Engineer: The target is the DNA/RNA-binding protein Alba from Candidatus Heimdallarchaeota: MKPKPVSREQSHIIYIGKKPTISYVLVAITIINKNNKCSIQARGRQISKAVDIAEITRRKFLQDNIEVDKVIIGSEELPSDIEGRGPKTVSTIEIILLKQ

The starting design is a 94-residue minibinder: SIRARMIKRLLSEFADELKKDAGGRVDVFVSVKQKSDDTWDAKVTVIIFKGGKEKTKTYTARIKVPPSAPNDVLYIKLLDFGLKIADDVFAELQ

Here is the predicted structure of the unmutated complex.
């Protein structure tokens, strides 16, 4: 079960899922204009989609004012929904876009 | 006006990315008319190609943003409009 963000320091974070790429791009634009930064986070198969979203946002929608500040890779253990099985390891990415 | 150009540019980029995300299964046309100093009518027409057939859907929004309001208000309204379009189009494509 994924915990709900409950604090202001998480208002700049987008968790990438199954929605179309353009939907996340529009959210990212809104966040960057409000907060001057955006954190795009994804796991496993969604990692390449997160890179696409970051680059589309930077190159096409917010022209010349955005840089990729950090790319942070890692791994995360997800619990199995099958009793008796150990956790599963998945790769993660966080891409931080910063408005100059 | 500056805001009219912003709305046209953002909706045009939205149209391009929607076509790309849909893998060429849609065409998208954008029209923006300024109605007053603080009001624009936006129209997005999507032609959906599925199973050898065409279906046309038209989406409209009246965007009202006072001159004194920050551009954040404009982005929120465009986000709402674009998300509704994208959700509806991809539901049609399934």
């Amino acid at each position: 079960m994924k915990p709900k963000p409950v604090s202001r320091e998480q208002s700049h974070i987008i968790y990438i899922g199954k929605k179309p790429t353009i939907s996340y791009v529009l959210v990212a634009i809104t966040i960057i204009n409000k907060n001057n930064k955006c954190s795009i986070q994804a796991r496993g198969r969604q990692i390449s989609k997160a890179v696409d979203i970051a680059e589309i946002t930077r190159r096409k929608f917010l022209q010349d004012n955005i840089e990729v500040d950090k790319v942070i890779i890692g791994s995360e253990e997800l619990p199995s929904d099958i009793e008796g099985r150990g956790p599963k390891t998945v790769s993660t990415i966080e891409i931080i876009l910063l408005k100059q | 006006s500056i805001r009219a150009r912003m709305i046209k540019r953002l909706l045009s980029e939205f149209a391009d990315e929607l076509k790309k995300d849909a893998g060429g299964r849609v065409d998208v046309f954008v029209s923006v008319k300024q109605k007053s100093d603080d009001t624009w009518d936006a129209k997005v027409t999507v032609i959906i190609f599925k199973g050898g057939k065409e279906k046309t859907k038209t989406y409209t929004a009246r965007i009202k943003v006072p001159p004194s309001a920050p551009n954040d208000v404009l982005y929120i309204k465009l986000l709402d409009f674009g998300l509704k379009i994208a959700d509806d189009v991809f539901a049609e494509l399934q």

Where do they meet?

Analyst: Binder helices 1 and 2 lie against a mostly helical site, spanning target P20 to N33 and including target I56, K60 and F61. All structures and outcomes here come from computation, not measurement. The starting design is our first running best.

Engineer: Binder F14, in helix 1, rests against target I22. Is the F14R variant a better binder?

Analyst: No, it is predicted to be much poorer, with no reliable bound pose. Arginine probably puts a charge where the target offers only hydrophobic surface.

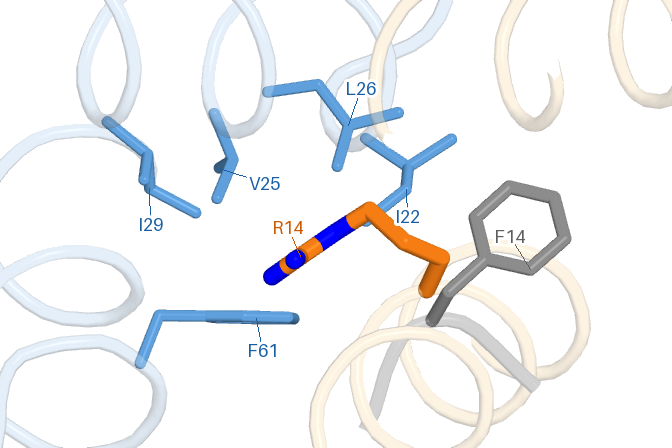
F14R laid onto the earlier pose near target I22, L26 and F61, with the old side chain gray, the new one orange and target residues blue. Throughout, dashed lines are the polar contacts of just the one model drawn; only those that persist from model to model count as bonds in the text.

Engineer: Binder E13, also in helix 1, touches target K60 and F61. How would E13F fare?

Analyst: Likely far worse than the running best. Its placement becomes uncertain, and a rigid ring may be too bulky here, besides lacking a polar tip.

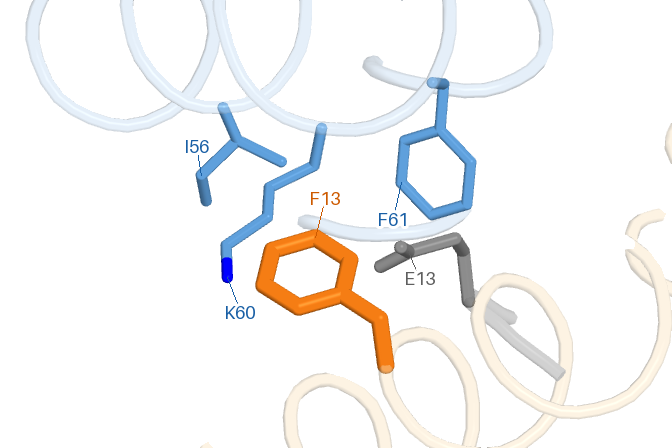
E13F beside target I56, K60 and F61.

Engineer: In helix 2, binder F90 lies on target P20. Would F90Y be preferred?

Analyst: No, the running best is expected to bind better. The variant has no dependable pose to explain why, though tyrosine's hydroxyl may be costly to bury.

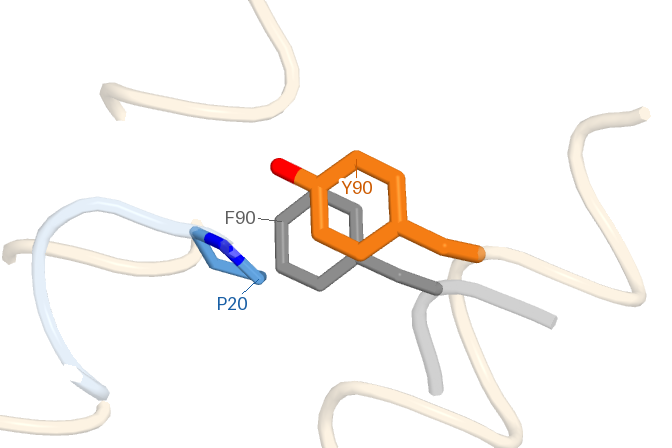
F90Y next to target P20.

Engineer: Binder L79, in helix 2, contacts target L26 and V27. Would L79Y make binding worse or better?

Analyst: Much worse, by prediction, and no convincing complex forms. The larger ring plausibly holds the binder and target helices apart.

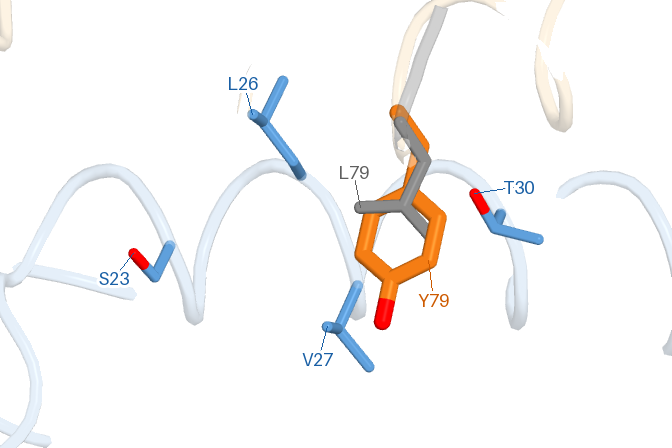
L79Y overlaid on the earlier pose, with target S23, L26, V27 and T30.

Engineer: Binder E17, in helix 1, leans on target I22 and I56. Does E17K hold on more tightly?

Analyst: Seemingly not; its predicted grip loosens sharply, leaving no clear pose. Target K60 is nearby, so reversing the charge probably turns attraction into repulsion.

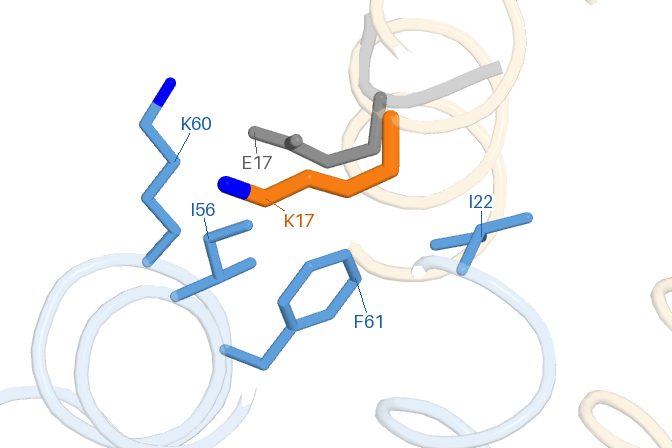
E17K placed on the earlier pose, among target I22, I56, K60 and F61.

Engineer: E13D shortens the binder glutamate that touches target K60 and F61. Does that give a better or a worse binder?

Analyst: A worse one, as modelled. Aspartate keeps both contacts, while binder L83 gains target L26 and binder L79 loses target V27. Those shifts don't clearly explain the decline.

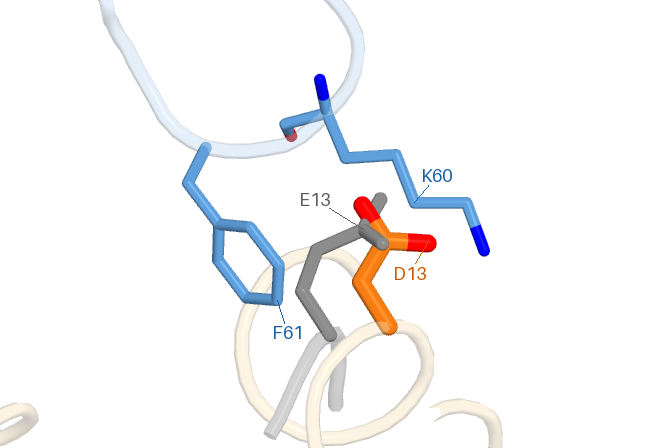
E13D alongside target K60 and F61.

Engineer: Binder A86, in helix 2, only grazes target S23. Is A86Q better than the running best?

Analyst: No, its computed binding is far poorer, and its position is unresolved. The gap beside alanine may be too narrow for glutamine.

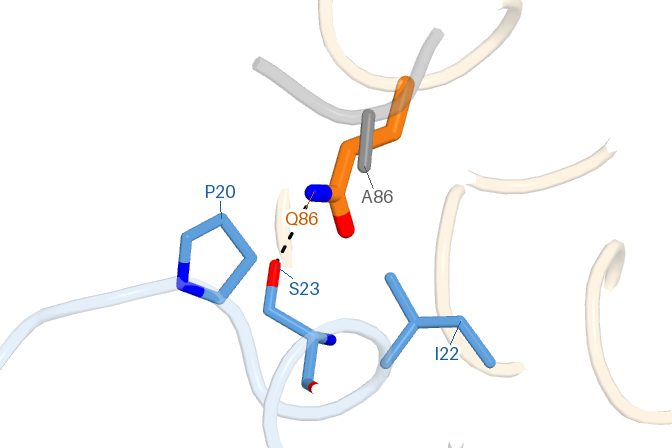
A86Q near target P20, I22 and S23.

Engineer: Binder D72, in helix 2, just brushes target N33 and K34. How would the binder fare carrying D72A?

Analyst: Likely worse, with no trustworthy pose predicted. Charges act beyond direct contact, so alanine may forfeit an attraction to target lysines.

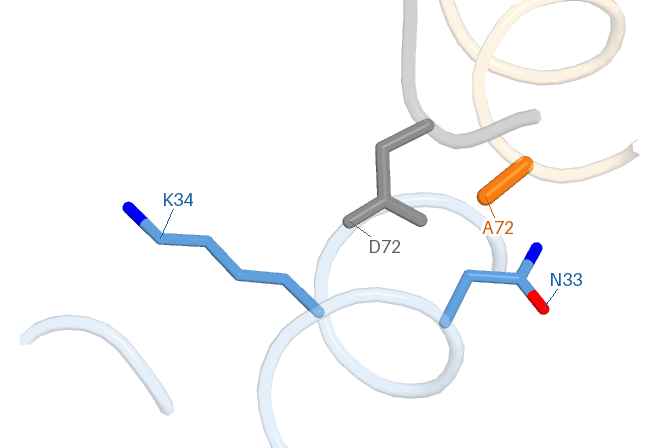
D72A with target N33 and K34.

Engineer: Binder D21, in helix 1, touches target T21 and hydrogen-bonds to the backbone of target T21 and I22. Would D21F be preferred?

Analyst: No, the running best is predicted to bind far better, and the variant finds no settled position. Aspartate probably caps the exposed backbone amides where the target helix begins, which phenylalanine cannot do.

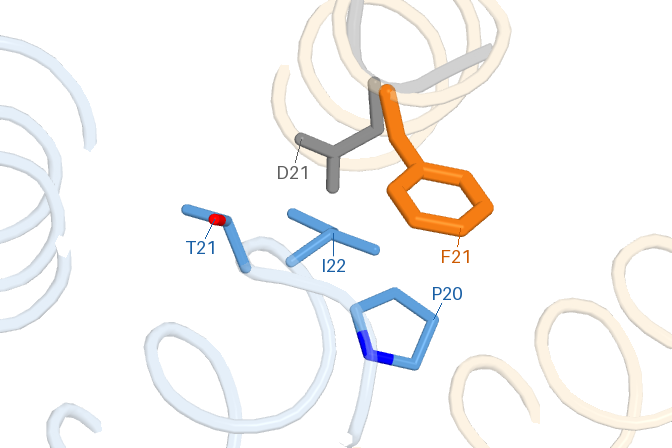
D21F superimposed on the earlier pose, by target P20, T21 and I22.

Engineer: Binder R9, in helix 1, hydrogen-bonds to the backbone of target F61. Would R9P make things worse or better?

Analyst: Worse, the prediction says, with the docking left in doubt. Proline cannot donate that bond and tends to disrupt helices; either could be responsible.

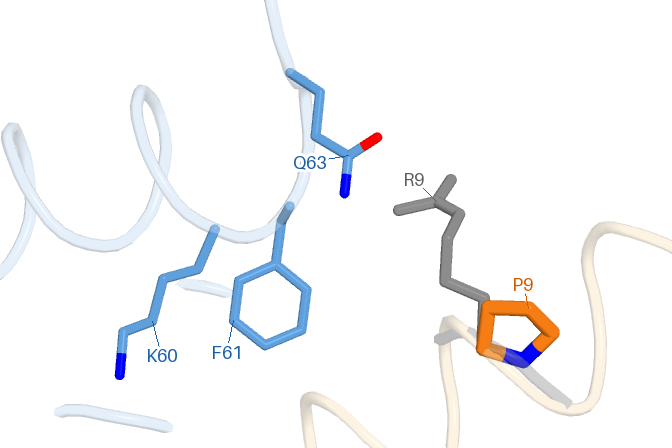
R9P set on the earlier pose, near target K60, F61 and Q63.

Engineer: F14L replaces the binder ring on target I22 with a smaller hydrophobic group. Does it hold more tightly?

Analyst: Apparently not; the modelled grip loosens and the pose is unreliable. The penalty is milder than with arginine, suggesting that hydrophobicity helps but the ring's size and shape also matter.

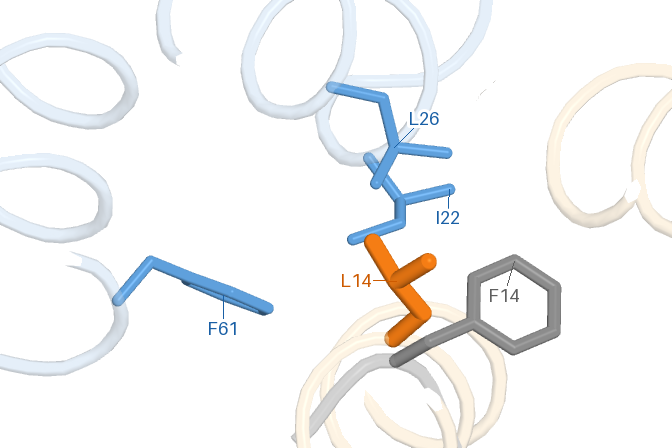
F14L laid onto the earlier pose, facing target I22, L26 and F61.

Engineer: Binder L10, in helix 1, sits against target F61. Does L10F make a better or a worse binder?

Analyst: A better one by prediction, so it becomes the running best. Binder F10 still meets target F61, perhaps with more favorable packing between the rings. Elsewhere, binder D21 gains packing against target I22, binder L83 reaches target L26, and binder L79 trades target V27 for I29. Binder Y75 loses target I29 and N33.

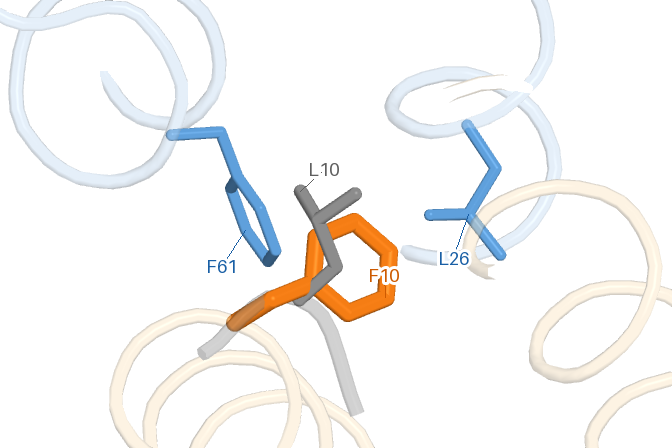
L10F beside target L26 and F61.

Engineer: With L10F in place, binder D21 touches target P20, T21 and I22 and keeps its backbone hydrogen bonds. Is D21F an improvement here?

Analyst: No, it is again expected to bind far more poorly, without a credible pose. That supports the inference that the helix cap matters.

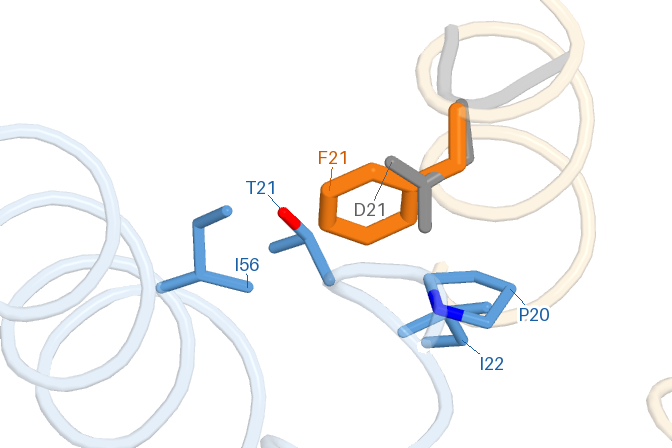
D21F overlaid on the earlier pose, with target P20, T21, I22 and I56.

Engineer: Binder E13 still contacts target K60 and F61. How would E13N fare?

Analyst: Likely better, making L10F+E13N the running best. Binder N13 keeps both contacts and adds a hydrogen bond to the backbone of target K60. Its amide can donate to a backbone carbonyl, unlike glutamate, aspartate or phenylalanine. That may explain why similarly sized aspartate fares worse, although that variant lacks L10F.

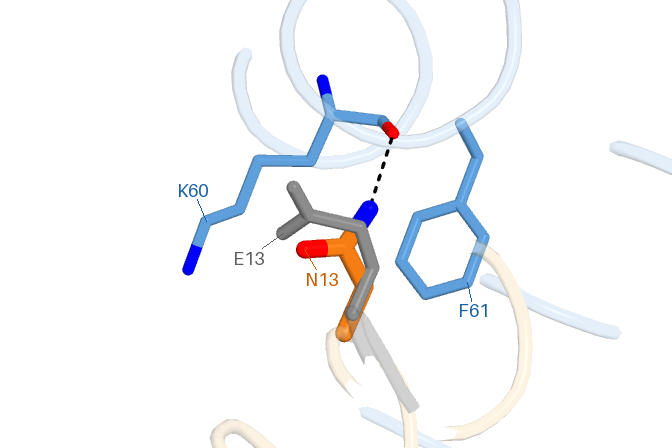
E13N next to target K60 and F61.

Engineer: Binder E17 lies against target I22 and I56 and now forms a salt bridge with target K60. Would E17R be preferred?

Analyst: No, predicted binding strongly favors the running best, and the variant has no well-defined pose. As with lysine, a positive charge probably repels target K60.

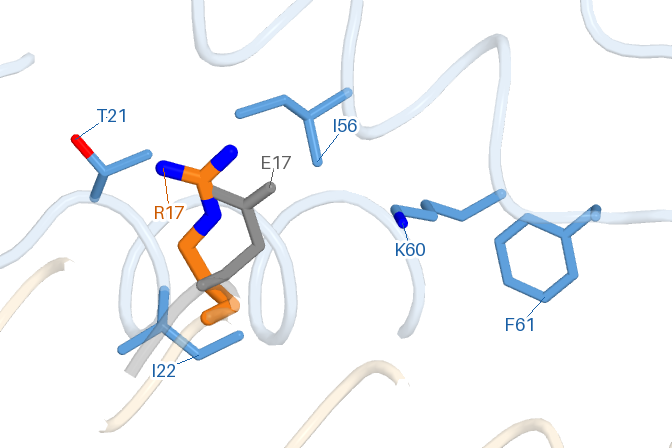
E17R placed on the earlier pose, near target I22, I56, K60 and F61.

Engineer: Binder L79 now touches target L26 and I29. Would L79A make binding worse or better?

Analyst: Far better, as computed, and the substitution joins the running best. Alanine keeps both contacts, while binder F10 gains target L26 and I29 and binder D72 gains target N33. A small side chain seemingly lets the surfaces settle closer, which also fits the poor result with tyrosine.

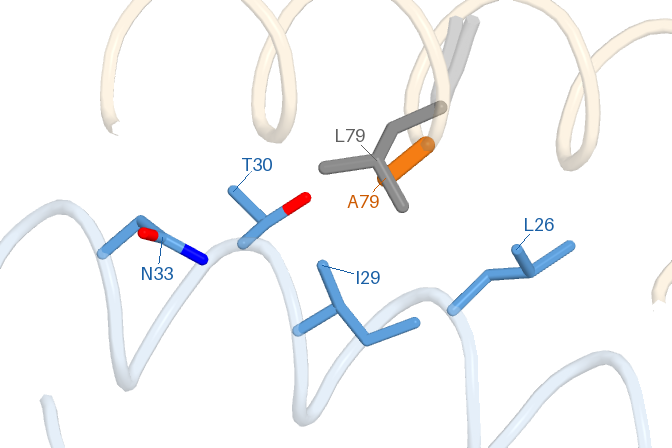
L79A among target L26, I29, T30 and N33.

Engineer: Binder D87, in helix 2, scarcely reaches target S23. Does D87S hold on more tightly?

Analyst: Seemingly not; its predicted grip stays similar, and the running best keeps aspartate. Serine makes no consistent target contact, so this position probably contributes little.

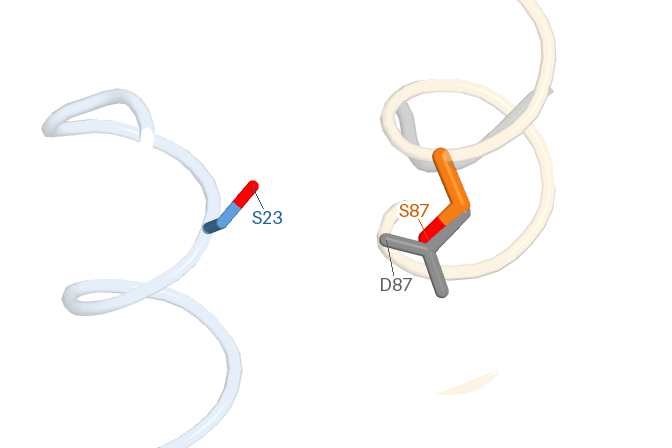
D87S near target S23.

Engineer: Which design is best overall?

Analyst: L10F+E13N+L79A, predicted to bind far better than the start, with a confidently modelled interface: SIRARMIKRFLSNFADELKKDAGGRVDVFVSVKQKSDDTWDAKVTVIIFKGGKEKTKTYTARIKVPPSAPNDVLYIKLADFGLKIADDVFAELQ

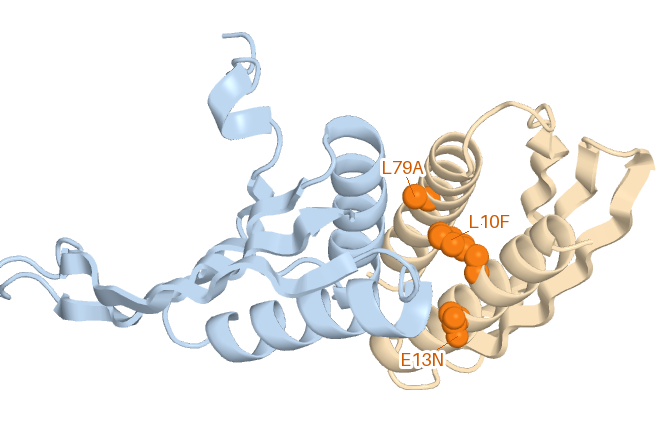
The final complex, with the target pale blue, the binder pale orange and the side chains changed by L10F+E13N+L79A as orange spheres.

Engineer: What does this target want from a binder?

Analyst: The predictions favor phenylalanines at binder positions 10 and 14, covering the hydrophobic patch of target I22, L26, I29 and F61. Around them they favor specific polar partners: binder N13 for the backbone of target K60, binder E17 for that lysine's charge, and binder D21 for the backbone of target T21 and I22.

On binder helix 2, they favor small side chains at 79 and 86, phenylalanine at 90 against target P20, and aspartate at 72, which forms a salt bridge with target K99 in the final model. The binder choices they disfavor are positive charge at 14 or 17, leucine at 14, phenylalanine at 13 or 21, aspartate at 13, bulk at 79 or 86, tyrosine at 90 and proline at 9.